Client: The target is DNA-3-methyladenine glycosylase II from Coriobacteriia: MKYIGDLEYSRPESAFHSLAHSIIEQMLSMKAGRAIESRLRELCDGDYTPECIAGIPAENIKSCGMSFRKVQSLKTLAEYALANDLESLAELPDEDVYKTLVQLPGIGKWTCDMFLLFYLGRPDILPVEDGALRQAFEWLYGAPIVSKEVQAVVCSLWRPYSSTAVRYLYRALNTGLVKEFAQPEMLWS

The starting minibinder is: EETEEELFEDAKAMIKRAQDLLEAEEEEDEDDDDDDSEPAGSIIKYLARRFVNFFEYFLREMEEEDD

Structure prediction before any mutation:
Amino acid sequence: MKYIGDLEYSRPESAFHSLAHSIIEQMLSMKAGRAIESRLRELCDGDYTPECIAGIPAENIKSCGMSFRKVQSLKTLAEYALANDLESLAELPDEDVYKTLVQLPGIGKWTCDMFLLFYLGRPDILPVEDGALRQAFEWLYGAPIVSKEVQAVVCSLWRPYSSTAVRYLYRALNTGLVKEFAQPEMLWS
Amino acid sequence: EETEEELFEDAKAMIKRAQDLLEAEEEEDEDDDDDDSEPAGSIIKYLARRFVNFFEYFLREMEEEDD
Repeated sequence: MKYIGDLEYSRPESAFHSLAHSIIEQMLSMKAGRAIESRLRELCDGDYTPECIAGIPAENIKSCGMSFRKVQSLKTLAEYALANDLESLAELPDEDVYKTLVQLPGIGKWTCDMFLLFYLGRPDILPVEDGALRQAFEWLYGAPIVSKEVQAVVCSLWRPYSSTAVRYLYRALNTGLVKEFAQPEMLWS
Repeated sequence: EETEEELFEDAKAMIKRAQDLLEAEEEEDEDDDDDDSEPAGSIIKYLARRFVNFFEYFLREMEEEDD
């Protein structure tokens, strides 16, 4: 994943880790999220498994630096993972993955999009809630991705390859093009 | 499994669709002769041109031979 994963988007080691990582990182900088996740790994003797998260008192997980709401979300995910094979989500179409995961507290569309895009490798994911995508999109197009009119046109250009388009925009961020070039025309002029 | 080859082929397919859209819009604009502001048509041309330019930048970088 060197072209896409030079930032924090390398493929997680399991479905549980992918979803837990996204819960931990909600509304945080990557640096803050990494620090919390590192402390959680230490608390779980190097690897935060479903068994560890379900078994450790909530106060101990909270002391890693996450909100009480995130602790509850992680514990519910861990309990779900102990009762269900999260890896079997790979066999479902995207719509059914969304339906299954959003039933879990603290898991919304953004977390599902990250899971589908980076863990399951689905080809046509457009994570409009993602801050990095919004930044790169606005840099490239001079318009916010949340505009329904803009989305309709962009989707007609990108489908069924939306994940590839998103990965190239992340590459522009990862390689520093977005910060280095105030106007993207500078790349092709 | 997202190999660099798969990303490359996907990007080429998207560029071709955008170019076909641009060609179709140019022909219809010339024949339409309606004074209505066509924000969707104008937006389509703008977004398609920027999309083509952006992805051609990365395709050029990938097509360069490395020893």

Where do they meet?

Consultant: The binder's first helix runs along target Tyr161, Thr164 and Tyr168, near Arg167 and Arg171. Its second covers a largely hydrophobic surface including target Leu140, Tyr141, Val153 and Leu157. All structures and outcomes here are computed, not measured.

Client: Each trial edits the best design so far, the template. What does E1N do?

Consultant: Predicted binding is stronger, so it enters the template. Binder Glu1 has no steady partner and Asn1 only grazes target Gly121. Binder Leu47 and Phe51 gain contacts with target Val150 and Leu157, respectively, but the link to this edit is unclear.

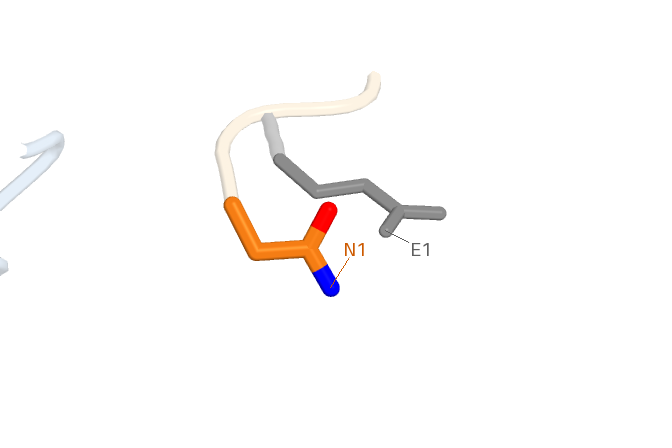
E1N, with the old side chain gray and the new one orange; target residues, blue in other close-ups, are too distant to appear. Dashes in these pictures mark polar contacts in a single prediction; the description keeps to bonds found in a majority of the models.

Client: And E4K+F54Y?

Consultant: Predicted affinity is lower, so the template stands. Binder Lys4 loses Glu4's salt bridge to target Arg171. Binder Tyr54 reaches target Trp188 and hydrogen-bonds to the Tyr168 backbone, but abandons Trp139, Leu169 and Ala172. Either loss could be responsible.

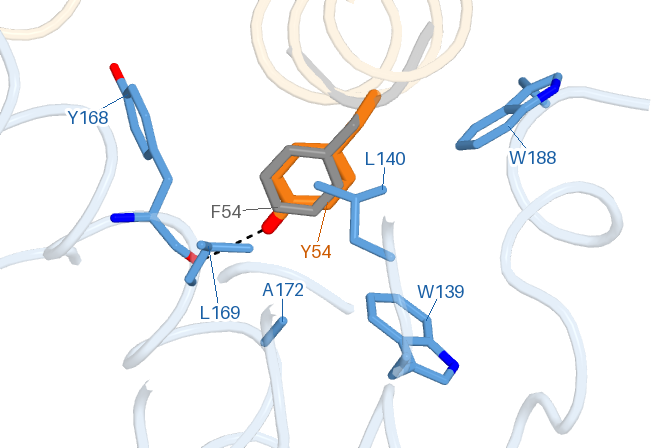
F54Y beside target Trp139, Leu140, Tyr168, Leu169, Ala172 and Trp188.

Client: What about E4Q+N53W+F58V?

Consultant: The calculation strongly disfavors it, and it is dropped. In the template, binder Glu4 pairs with target Arg171, Asn53 meets target Trp188, and Phe58 nestles among target Tyr168, Arg171, Ala172 and Leu177. The variant cannot be placed reliably, so its contacts offer no explanation.

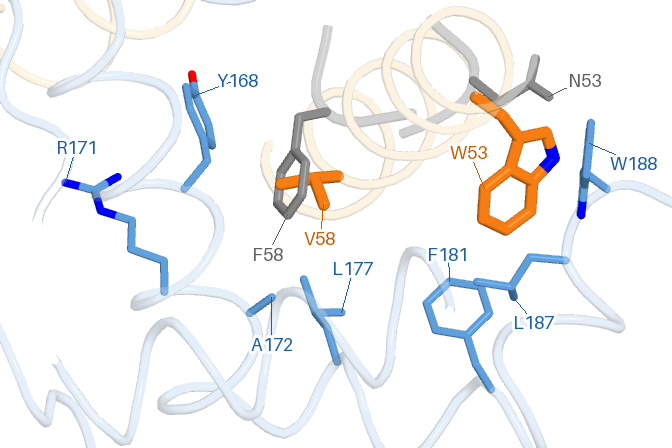
F58V and N53W with target Tyr168, Arg171, Ala172, Leu177 and Trp188.

Client: How does E2P fare?

Consultant: It is predicted to stabilize the complex and is kept. Binder Pro2 rests against target Arg167, replacing a salt bridge, while binder Asn1 gains a hydrogen bond to that arginine. Proline's rigidity may help position the loop.

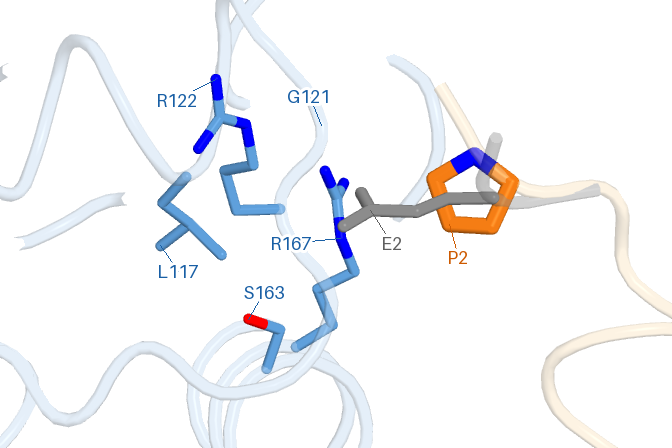
E2P near target Leu117, Gly121, Arg122, Ser163 and Arg167.

Client: What happens with D10L+A13I+R17Q?

Consultant: Predicted affinity is about the same, so none is kept. Binder Leu10 and Ile13 touch target Tyr161 as their predecessors do, but position 10 loses its hydrogen bond to target Thr164, and position 17 its bond to the target's Arg159 backbone. Added hydrophobic surface may offset those losses.

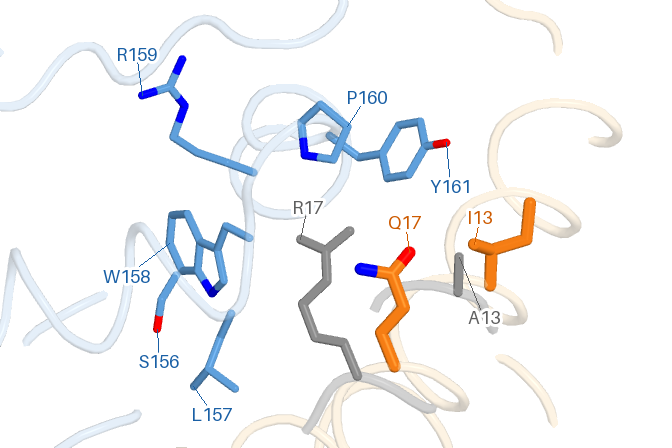
R17Q and A13I alongside target Ser156 through Tyr161.

Client: And L7R?

Consultant: It is predicted to destabilize the complex, so binder Leu7 stays. Leucine lies against target Thr164 and Tyr168, whereas arginine brings positive charge near Arg167 and Arg171, probably causing repulsion. Binder Asn1 and Pro2 also lose hold of target Arg167.

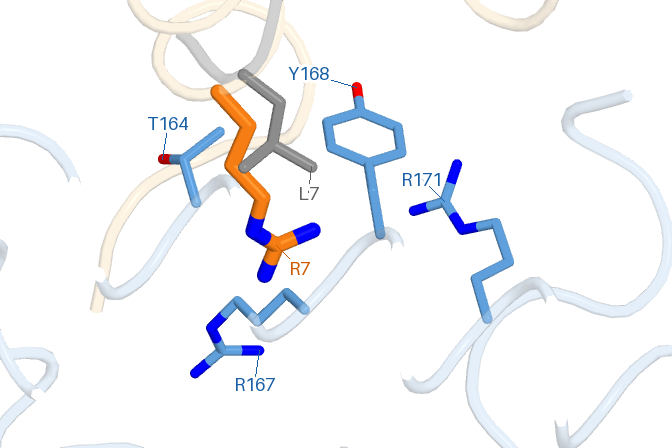
L7R among target Thr164, Arg167, Tyr168 and Arg171.

Client: What about L7Q+A11W+F51W?

Consultant: Predicted binding is essentially unchanged, and the template stays. Binder Gln7 loosens contact with target Thr164 and Tyr168, while binder Trp11 engages that tyrosine more than alanine does. Binder Trp51 keeps target Trp158 and trades Leu157 for Leu140, Tyr141 and Ala165. Gains and losses may cancel.

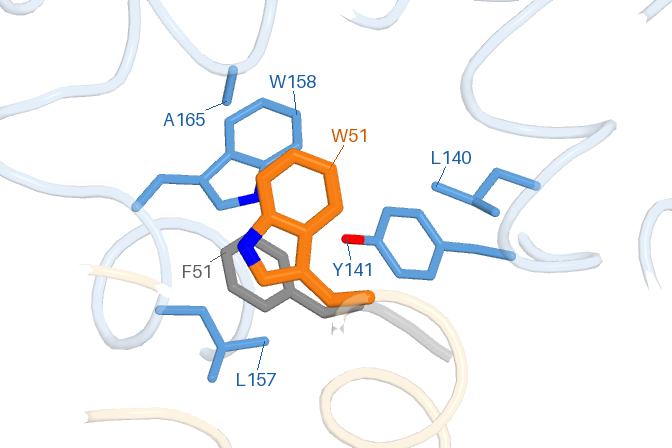
F51W with target Leu140, Tyr141, Leu157, Trp158 and Ala165.

Client: How does R17Q+I44T+L47M do?

Consultant: Predicted affinity is higher, and all three join the template. Binder Gln17 hydrogen-bonds to the target backbone at Ser156, Leu157 and Arg159, where arginine bonds only to Arg159, and also leans on Tyr161. Binder Thr44 touches target Val153 less than isoleucine does, and Met47 keeps leucine's partners. No single edit earns the credit, especially as Gln17 lacks those bonds in its earlier combination.

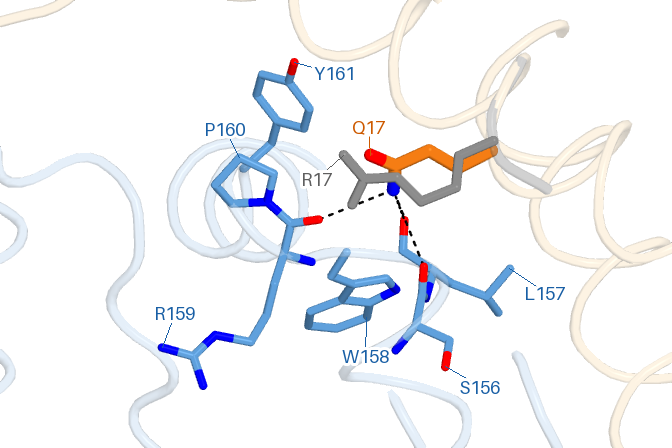
R17Q beside target Ser156, Leu157, Arg159 and Tyr161.

Client: And L7F+R50W?

Consultant: Predicted binding is far weaker, so both are discarded. Binder Trp50 lies against target Trp188 but forfeits arginine's salt bridge to Glu185 and hydrogen bond to the Leu140 backbone. Binder Phe7 leaves target Tyr168 for Arg167 and the target's own Leu7. Either bulky ring might disturb the fit.

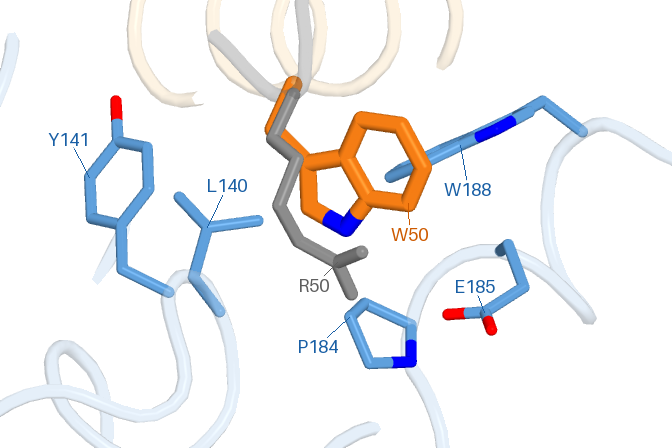
R50W near target Leu140, Tyr141, Glu185 and Trp188.

Client: What does N53H do?

Consultant: The calculation is indifferent, so binder Asn53 stays. Histidine sits against target Trp188 just as asparagine does.

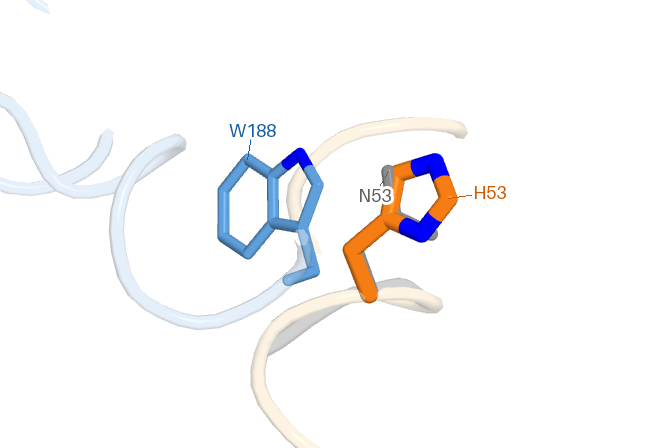
N53H beside target Trp188.

Client: And N53K?

Consultant: Predicted affinity holds level, and the edit is not kept. Binder Lys53 also meets target Trp188, suggesting that this contact tolerates varied side chains.

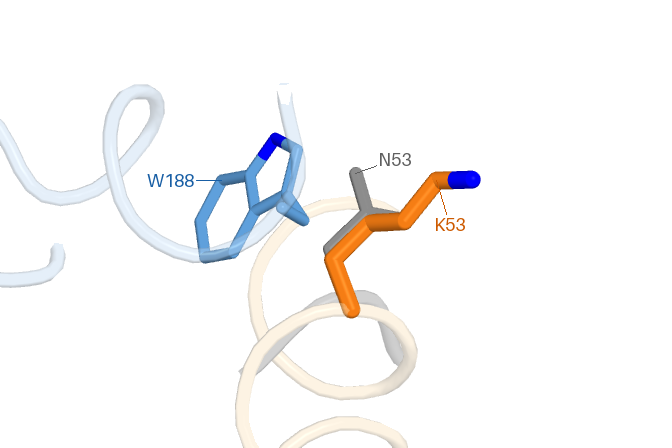
N53K beside target Trp188.

Client: What comes of I43L+F51L?

Consultant: The pair is favored by the calculation and enters the template. Binder Leu43 extends isoleucine's contact with target Glu149 to Val150 and Val153. Binder Leu51 keeps target Leu157 but gives up Tyr141 and Trp158. Better coverage of the hydrophobic valines may explain the gain, though neither edit is tested alone.

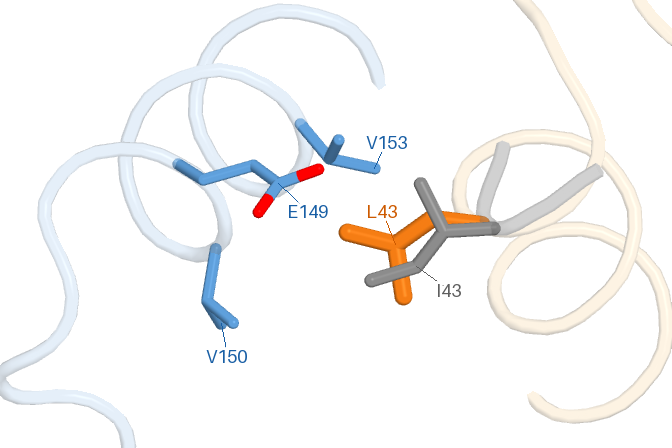
I43L with target Glu149, Val150 and Val153.

Client: How about S42R?

Consultant: Predicted binding is much the same, leaving the template as it is. Neither serine nor arginine at binder position 42 touches the target consistently.

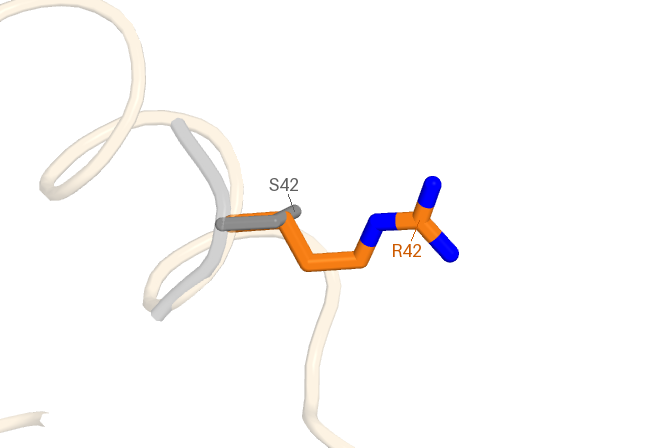
S42R, with no target residue near enough to draw.

Client: And F8M?

Consultant: Predicted affinity hardly moves, so binder Phe8 remains. Both side chains merely brush target Tyr168.

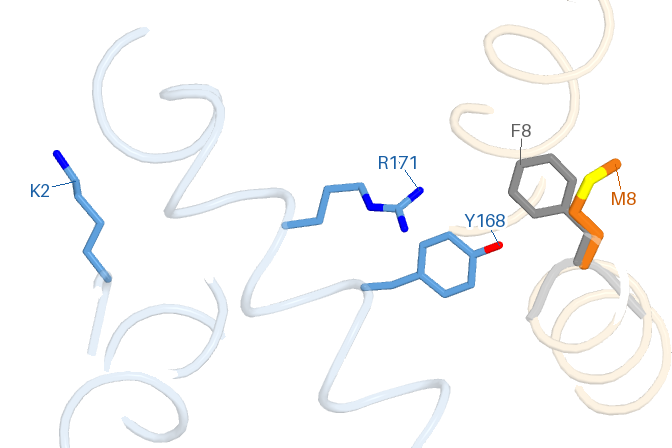
F8M near target Lys2, Tyr168 and Arg171.

Client: What does R50Q do?

Consultant: The complex is predicted to be about as stable, and binder Arg50 stays. Glutamine preserves the hydrogen bond to the target's Leu140 backbone and replaces the Glu185 salt bridge with a hydrogen bond. Hydrogen bonding may therefore matter more here than charge.

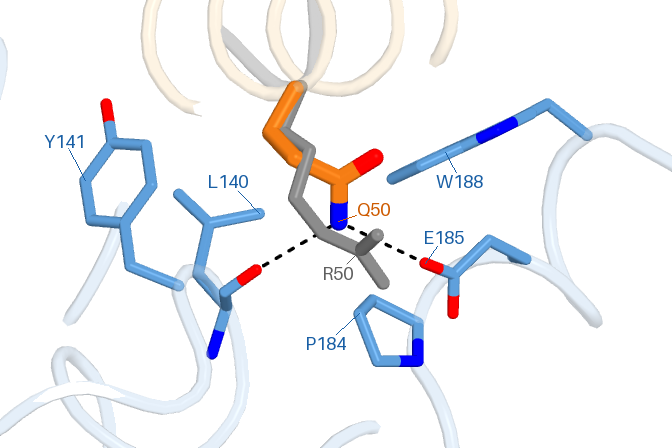
R50Q among target Leu140, Tyr141, Glu185 and Trp188.

Client: And F8D?

Consultant: It is neutral in the calculation and is not adopted. Binder Asp8 turns a glancing contact with target Tyr168 into a hydrogen bond, while binder Leu51 loses target Leu157, perhaps offsetting it.

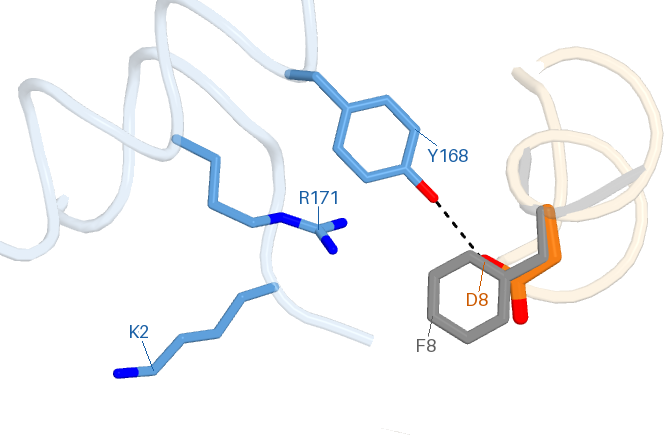
F8D near target Lys2, Tyr168 and Arg171.

Client: Which design is best overall?

Consultant: The template carrying E1N+E2P+R17Q+I43L+I44T+L47M+F51L, with a confidently modelled interface and far stronger predicted binding than the start: NPTEEELFEDAKAMIKQAQDLLEAEEEEDEDDDDDDSEPAGSLTKYMARRLVNFFEYFLREMEEEDD

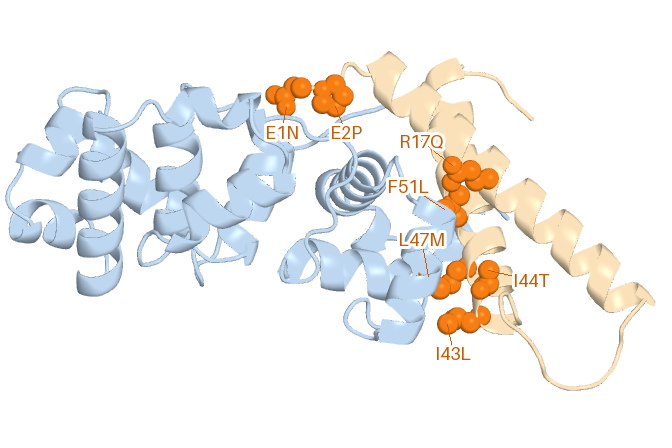
The final complex, with the target pale blue, the binder pale orange and side chains that differ from the start as orange spheres.

Client: So what does this target want from a binder?

Consultant: The predictions favor broad hydrophobic contact edged with polar anchors. Binder Leu43, Met47 and Leu51 supply nonaromatic side chains for the patch at target Val150, Val153 and Leu157. Binder Leu7, Phe54, Phe55 and Phe58 surround target Tyr168, and binder Met14 meets target Trp158 and Tyr161, although positions 14 and 55 are untested.

The favored anchors are binder Glu4 facing target Arg171, Gln17 bonding to the target backbone around Arg159, and arginine or glutamine at position 50 donating hydrogen bonds to target Leu140 and Glu185. Asn1 and Pro2 each help the binder in the calculation, while its positions 8, 42 and 53 tolerate the substitutions tried.

The clearest thing to avoid is positive charge at binder position 7, beside the target's arginines. The predictions also disfavor replacing Glu4 along with Phe54 or Phe58, and placing large rings at both 7 and 50, though those warnings rest on combined edits.